Designing an antibody Fv against neural cell adhesion molecule L1-like protein

A phenylalanine, followed in its loop by two acidic residues, marks this site on neural cell adhesion molecule L1-like protein. All structures and outcomes here are computed, with no affinity measurements behind them.

Target: MMARLWGGNGLISALLFLLELSAATEIPLSVPQVPTITKQSRVQVAFPFDEYFLIECEAKGNPQPKFTWTKDDQSFELSDPQIIASNGSGTFKIPNEGHIAHFQGKYRCFASNSLGVAMSEEIDFVVPSCPTTSANMLSFTCHH

Starting Fv: VH: QVQLQQSGADLVRPGASVKLSCTASGFIDTNNFIHWVKQRPEQGLEWIGRIDLEDGDTKYAPKFQDKATLTADTSSNTAYLQLSSLTSEDTAVYYCGRLGKDFSWGQGTTLTVSS VL: DIVMTQSQKLMSTSVGDRVSITCKASQITNDYYAWYQQKPGQSPKPLIYLISNRFTGVPDRFTGSGSGTDFTLTINNVQSDDLADYFCLQRDNGLYTFGAGTKLELK

Folding the sequences together gives this model.
């Protein structure tokens, strides 16, 4: 006698199908949700012949998150004319046009909406030619 | 990682124009810029300019502002150097290169301007 | 614009010697100085960036130094494989300037 692999339990089968669908998918962005950091920089070293330096922070959320920053645990505004930023993103560029040493430091990005705030891990921006050195990555000589 | 393939040698007449190509292949992350450099045997290396393959943004050395035009085809990752009003002074080897942390150079293109 | 001057066009040396190749900038700018090596029939290869930092794979007998307008590439214990042209490079405000080059040859 062959056992039935197919149960006549439409409700149980529908529940299992819904559970499998929810386990296979992310929460749709149309659903109100707290911000989540989806991409960030970790350590950026200002190589002198790169044309710009990218400090990344991207987030998803509903309502759409707004971004704020700290540098060395102090409020940091993207109002400096040397910085290029875009709406809807925490990511900014620092064009390598000289005089970038004051951008060196430790950054944190905060993505916020009415439901909550997401905080990035620390982002370290290093401008070689200052006293911070690493024997394993780069050896830098301060010339000032 | 990034390889740069340049167009072949070219022989042109004075007064003409020429367009040299440089195609990038391999992994390209950020700072997708191609630089162009001229080398004459007695003159060493001269930076012509650079172009962003992402948006076509250009910058030129002042000496080449009226001689060179940089363009790009982003769909093929190809940069072009156009040289106008050619003279014997334009006879050189032309290199394309990446100067950032992912340094790379093309093999060079020999241009001969002969009357 | 910045002019980079390599006053020595040709330098002769012997294996095992220490040689210093100099480059002078026309004005004080920044630390964005590099050195390149070009062997006959080859494209240039990087040696030094930010005045004194070696690129990966560059032997430690190559050292860079300098400040203000005066920059030096020093080759300790010169090898026969070091026969090449050497160029300094400077970047300022997105513009790049090479020196005219110094040819190193063995006696």
């Amino acid at each position: 006698m062959m056992a039935r692999l197919w149960g006549g339990n439409g409700l149980i089968s529908a529940l299992l199908f819904l559970l499998e669908l929810s386990a296979a998918t992310e929460i749709p962005l149309s659903v109100p949700q707290v911000p989540t950091i989806t991409k960030q920089s970790r350590v950026q070293v200002a190589f002198p012949f790169d044309e710009y330096f990218l400090i990344e922070c991207e987030a998803k959320g509903n309502p759409q998150p707004k971004f704020t920053w700290t540098k060395d645990d102090q409020s940091f505004e993207l109002s400096d004319p040397q910085i290029i930023a875009s709406n809807g993103s925490g990511t900014f560029k620092i064009p390598n046009e000289g005089h970038i040493a004051h951008f060196q430091g430790k950054y944190r990005c905060f993505a916020s909406n009415s439901l909550g705030v997401a905080m990035s891990e620390e982002i370290d921006f290093v401008v070689p030619s200052c006293p911070t050195t690493s024997a394993n990555m780069l050896s830098f000589t301060c010339h000032h | 990682q990034v390889q740069l393939q340049q167009s072949g040698a070219d022989l042109v007449r004075p007064g003409a124009s020429v367009k040299l190509s440089c195609t990038a292949s391999g992994f390209i992350d950020t700072n997708n810029f191609i630089h162009w450099v001229k080398q004459r045997p007695e003159q060493g290396l001269e930076w012509i300019g650079r172009i962003d393959l992402e948006d076509g943004d250009t910058k030129y050395a002042p000496k080449f502002q009226d001689k060179a035009t940089l363009t790009a085809d982003t769909s093929s990752n190809t940069a072009y150097l156009q040289l106008s009003s050619l003279t014997s002074e334009d006879t050189a080897v032309y290199y394309c290169g990446r100067l950032g942390k992912d340094f790379s150079w093309g093999q060079g293109t020999t241009l001969t301007v002969s009357s | 614009d910045i002019v980079m001057t390599q006053s020595q066009k040709l330098m002769s040396t012997s294996v095992g010697d220490r040689v210093s190749i100099t480059c002078k900038a026309s004005q004080i700018t920044n630390d964005y100085y590099a050195w390149y090596q070009q062997k006959p029939g080859q494209s240039p290869k990087p040696l030094i960036y930010l005045i004194s930092n070696r690129f990966t794979g560059v032997p430690d007998r190559f050292t860079g130094s300098g400040s203000g307008t005066d920059f030096t590439l020093t080759i300790n214990n010169v090898q026969s494989d070091d026969l090449a042209d050497y160029f300094c490079l400077q970047r300022d405000n997105g513009l790049y300037t090479f020196g005219a080059g110094t040819k190193l040859e063995l006696k």

Residues are numbered sequentially along each chain, not by an antibody scheme. The starting Fv is the first lead.

1. Is heavy-chain Lys101→Arg, in CDR-H3, predicted to loosen the grip on the target? Result: No, the modelled grip tightens, and the change is kept. Arginine preserves the salt bridge to target Asp50 and also lies against target Phe47. Its broad, flat guanidinium group probably suits a spot that is both acidic and aromatic.

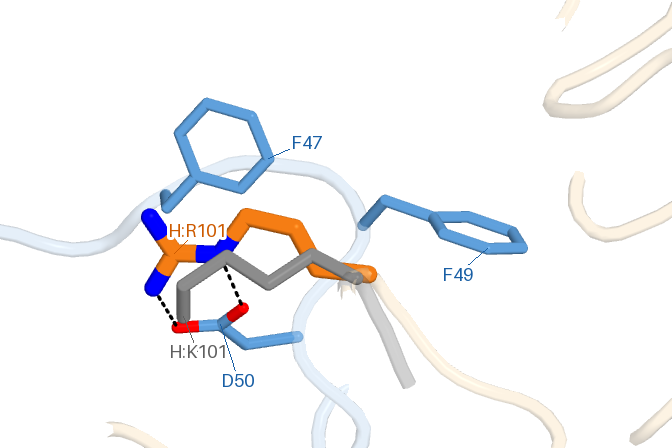
Heavy-chain Lys101→Arg near target Phe47, Phe49 and Asp50, with the old binder overlaid on the new pose (old side chain gray, new orange, target blue). The close-ups each come from a single predicted structure, whose polar contacts are dashed; some don't hold up in repeat predictions, and the text doesn't count them.

2. Would heavy-chain Gly100→Tyr, in CDR-H3, be preferred over the current lead? Result: No, the lead is predicted to bind far better. Glycine only grazes target Phe49 and Glu51, whereas tyrosine rests on Phe49 and hydrogen-bonds to Asp50. Added contacts cannot explain the loss, but the loop may need glycine's small size or backbone freedom.

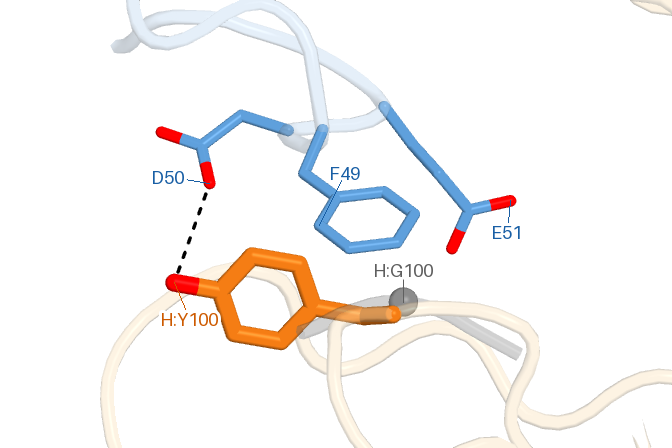
Heavy-chain Gly100→Tyr beside target Phe49, Asp50 and Glu51.

3. Will heavy-chain Leu99→Ile, in CDR-H3, engage the target more strongly? Result: No, less strongly in the prediction, so leucine stays. A faint contact with target Phe49 disappears, and heavy-chain Arg101 leaves target Phe47. Branching closer to the backbone may unsettle the loop.

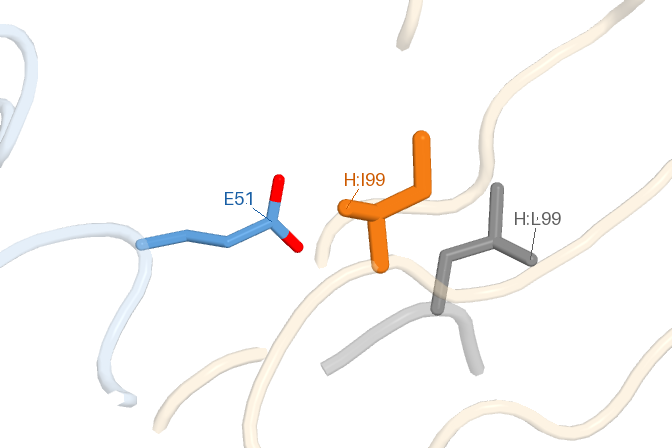
Heavy-chain Leu99→Ile beside target Glu51.

4. Should heavy-chain Phe33→Tyr/Asp57→Glu, in CDR-H1 and CDR-H2, count as a gain-of-binding variant? Result: Yes, it gains predicted binding and becomes the lead. Tyrosine keeps the ring's contacts with target Glu51 and Tyr52. The longer glutamate meets target Ile84 and forms a salt bridge with Lys93, both of which aspartate scarcely reached. Extra reach plausibly helps, but the pose shifts and neither change is tested alone.

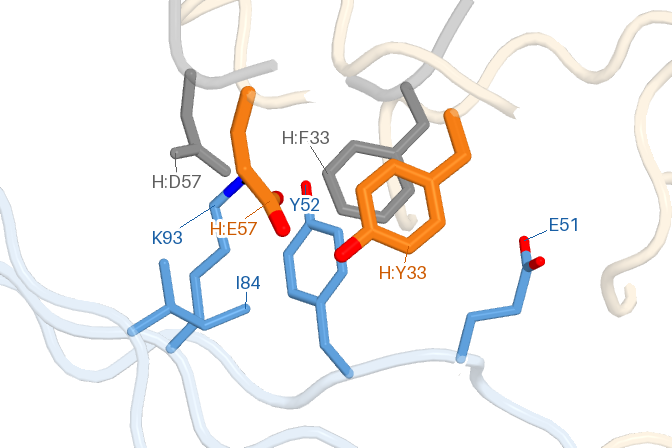
Heavy-chain Phe33→Tyr/Asp57→Glu with target Glu51, Tyr52, Ile84 and Lys93.

5. Does light-chain Asp92→Phe, in CDR-L3, weaken or strengthen the grip? Result: Neither, the computed grip is essentially unchanged, and the lead stands. The change removes a negative charge near target Glu97, but the ring hardly touches that residue. Any relief from repulsion seems too small to matter.

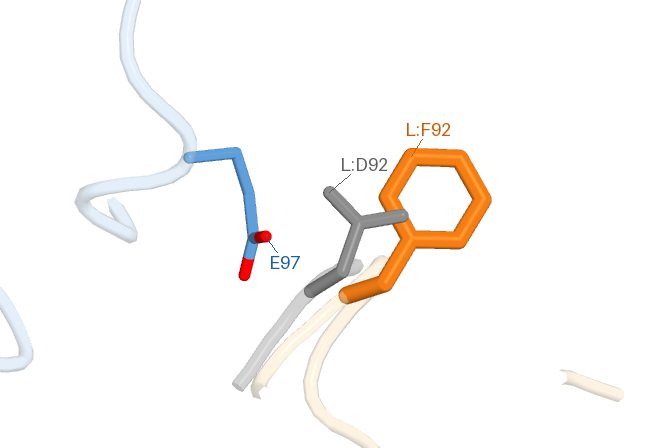
Light-chain Asp92→Phe near target Glu97.

6. Would you expect heavy-chain Tyr33→Asn/Gly100→Phe, in CDR-H1 and CDR-H3, to destabilise the complex? Result: Yes, the predicted complex is much less stable, and the pair is dropped. Asparagine retains target Glu51 but loses Tyr52. Phenylalanine presses on Glu51, while light-chain Phe55 parts from target Phe49. Either change could be responsible, though a ring replacing this glycine echoes round 2.

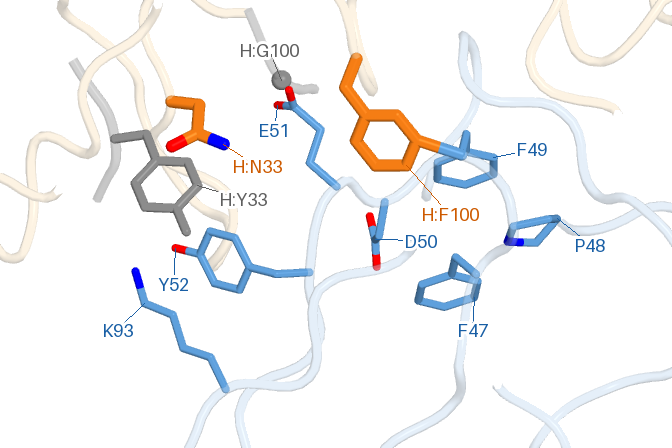
Heavy-chain Tyr33→Asn/Gly100→Phe with target Phe47 through Tyr52, and Lys93.

7. If light-chain Arg91→Lys/Asn93→Lys were made in CDR-L3, would the Fv lose grip? Result: Yes, the modelled grip loosens, so the lead stays. Arginine hydrogen-bonds to the backbones of target Asp50 and Asn96, and lysine keeps only the latter bond. Position 93 still holds target Glu97 through its own backbone. The pose shifts, and light-chain Tyr32 loses its bonds to target Pro48 and Asn96. Arginine's ability to bridge loops may be what is missed.

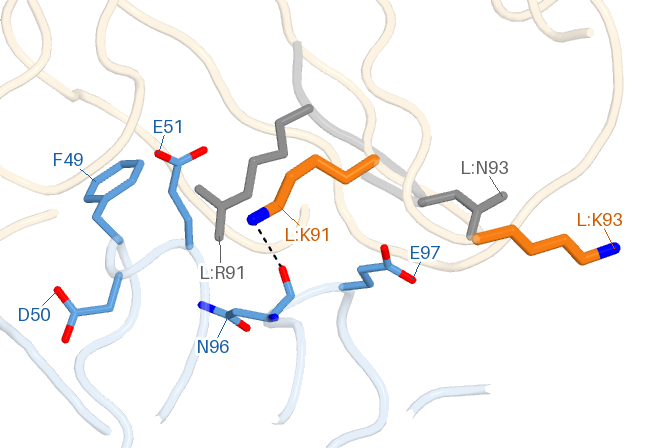
Light-chain Arg91→Lys/Asn93→Lys with target Phe49, Asp50, Glu51, Asn96 and Glu97.

8. Would heavy-chain Asp55→Lys/Gly100→Asp, in CDR-H2 and CDR-H3, be preferred over the current lead? Result: No, the lead is expected to bind better. A salt bridge to target Lys93 gives way to lysine against lysine, and the new aspartate sits near target Glu51 in a shifted pose. Both changes bring like charges together, so either could carry the cost.

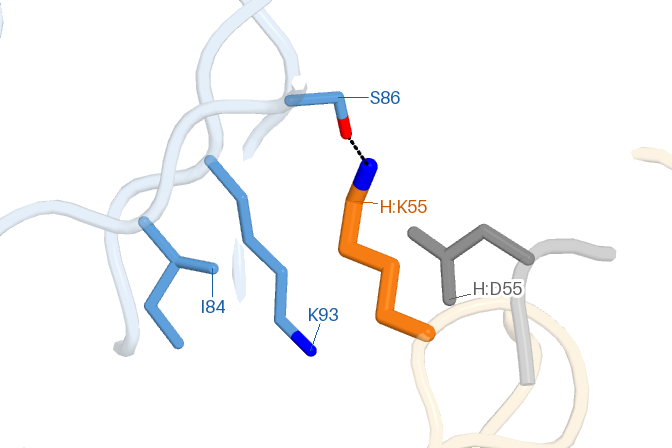
Heavy-chain Asp55→Lys near target Ile84, Ser86 and Lys93.

9. Will heavy-chain Asp52→Phe in CDR-H2, with light-chain Tyr49→Asp in the framework, engage the target more strongly? Result: Yes, more strongly in the model, and this becomes the lead. Phenylalanine trades a hydrogen bond to target Tyr52 and a salt bridge to Lys93 for close packing against both. Light-chain Asp49 still touches target Phe49. As the pose shifts, heavy-chain Arg50 pairs with target Glu97 and heavy-chain Tyr33 reaches target Pro95. With other acids serving Lys93, a ring may be affordable here, but the changes share the credit.

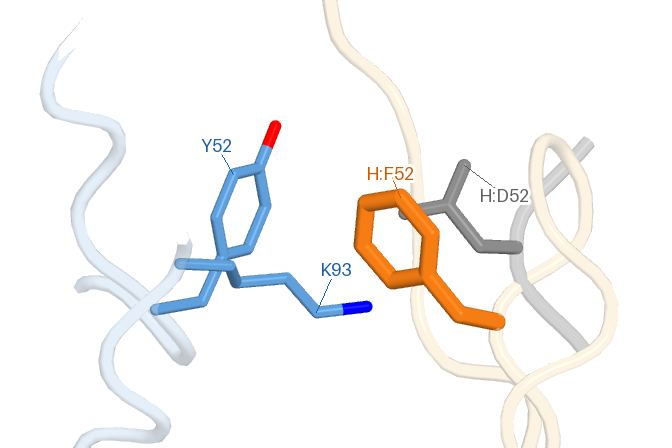
Heavy-chain Asp52→Phe with target Tyr52 and Lys93.

10. Should light-chain Tyr32→Ala/Arg54→Lys, in CDR-L1 and CDR-L2, count as a gain-of-binding variant? Result: No, it loses predicted binding and is set aside. Tyrosine hydrogen-bonds to target Asn96 and covers Asn96 through Gly98, while alanine meets only Glu97. The pose moves, breaking the salt bridge from heavy-chain Arg50. Position 54 just brushes target Phe49 either way, making the missing ring the likelier cause.

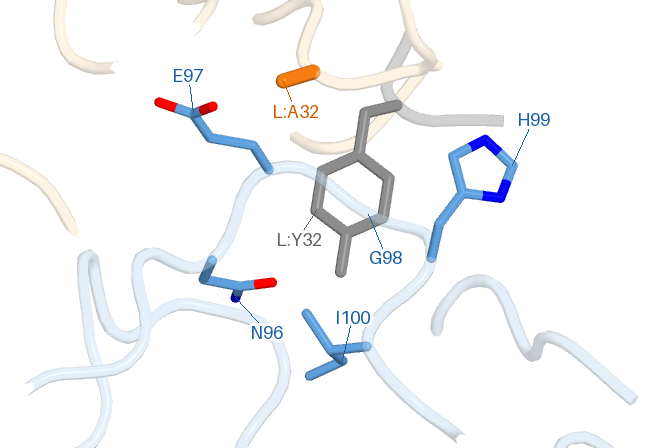
Light-chain Tyr32→Ala beside target Asn96 through Ile100.

11. Does light-chain Thr29→Ala/Ser52→Trp, in CDR-L1 and CDR-L2, weaken or strengthen the grip? Result: Neither, the predicted grip is about the same, and the lead remains. Position 29 stays at the fringe of target His99. Tryptophan finds target Pro131 where serine had no lasting partner, but heavy-chain Tyr33 slips off target Pro95. The new peripheral contact brings no evident net benefit.

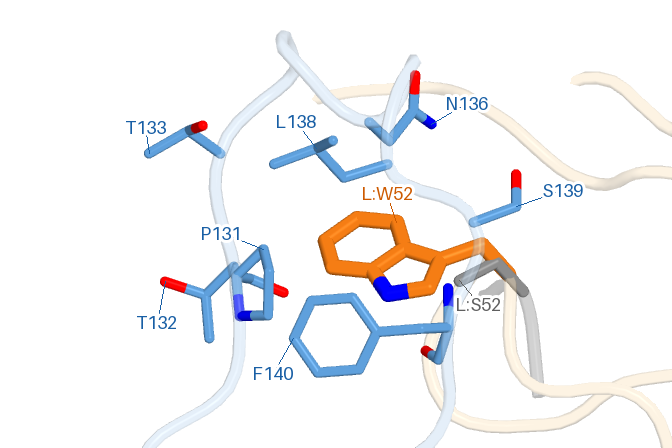
Light-chain Ser52→Trp near target Pro131 and surrounding residues.

12. Would you expect heavy-chain Asp55→Ala in CDR-H2, with light-chain Tyr96→Phe in CDR-L3, to destabilise the complex? Result: Yes, predicted stability falls sharply, and neither change is kept. Alanine gives up the salt bridge to target Lys93. Phenylalanine, lacking the hydroxyl, loses both the hydrogen bond and the packing with target Glu97. Heavy-chain Lys59 gains a salt bridge to Glu97, apparently too little to replace these polar anchors.

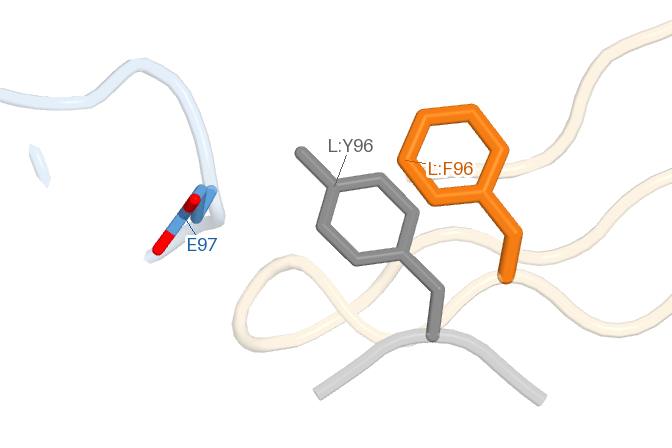
Light-chain Tyr96→Phe near target Glu97.

13. If heavy-chain Tyr33→Trp in CDR-H1 and light-chain Asn30→Gln in CDR-L1 were made, would the Fv lose grip? Result: Yes, the computed grip loosens, and the lead holds. Tryptophan adds target Ile84 to tyrosine's contacts, and glutamine hydrogen-bonds to target His99, which asparagine only skimmed. However, heavy-chain Glu57 loses its salt bridge to target Lys93, and light-chain Asp92 its bond to His99. The larger side chains may displace useful neighbours.

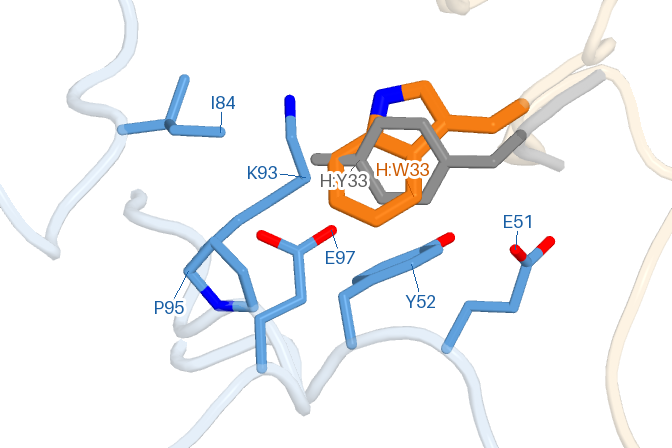
Heavy-chain Tyr33→Trp with target Glu51, Tyr52, Ile84, Lys93, Pro95 and Glu97.

14. Would light-chain Ser52→Lys/Asp92→Asn, in CDR-L2 and CDR-L3, be preferred over the current lead? Result: No, neither design is predicted to bind better, so the lead is retained. Lysine, like serine, finds no stable partner. Asparagine forfeits aspartate's hydrogen bond to target His99, suggesting that this bond contributes little.

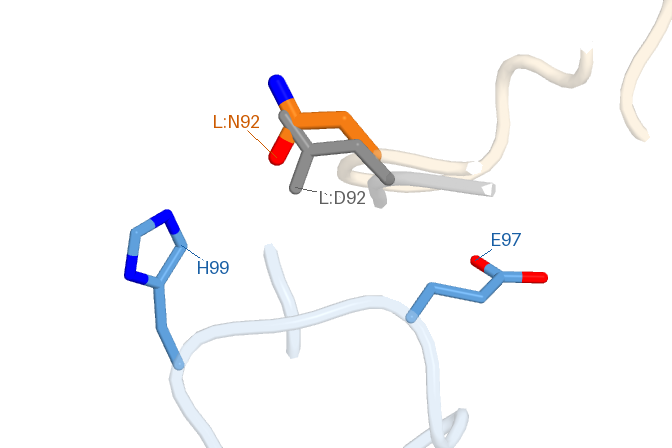
Light-chain Asp92→Asn near target Glu97 and His99.

The best design comes from round 9, carrying heavy-chain Phe33→Tyr/Asp52→Phe/Asp57→Glu/Lys101→Arg and light-chain Tyr49→Asp. It is predicted to bind far better than the start, with a confidently modelled interface.

Final Fv: VH: QVQLQQSGADLVRPGASVKLSCTASGFIDTNNYIHWVKQRPEQGLEWIGRIFLEDGETKYAPKFQDKATLTADTSSNTAYLQLSSLTSEDTAVYYCGRLGRDFSWGQGTTLTVSS VL: DIVMTQSQKLMSTSVGDRVSITCKASQITNDYYAWYQQKPGQSPKPLIDLISNRFTGVPDRFTGSGSGTDFTLTINNVQSDDLADYFCLQRDNGLYTFGAGTKLELK

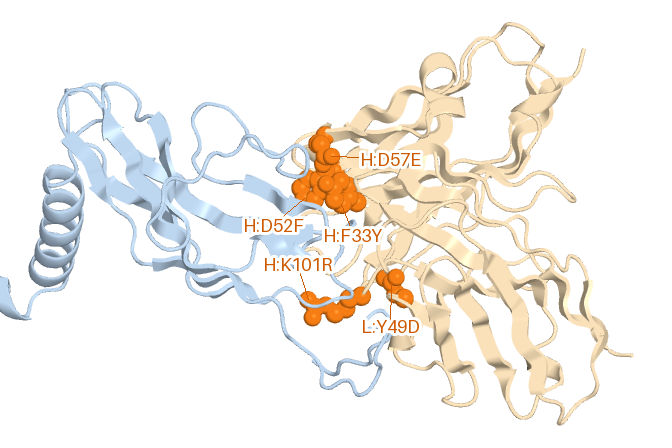
The final complex, target pale blue and binder pale orange, with side chains that differ from the start as orange spheres.

The predictions favor a binder that serves three patches. For the target's Phe49–Glu51 loop, they favor arginine at heavy-chain 101, preceded by leucine and glycine. For target Tyr52 and Lys93, they favor moderately sized rings at heavy-chain 33 and 52, with acids at 55 and 57. For target Asn96 and Glu97, they favor hydrogen-bonding tyrosines at light-chain 32 and 96, with arginines at light-chain 91 and heavy-chain 50. Many of these preferences rest on paired changes.

Light-chain 52 and 92 appear tolerant. The predictions argue against bulk at heavy-chain 100, like charges facing target Lys93 or Glu51, and new contacts bought at the expense of established polar anchors.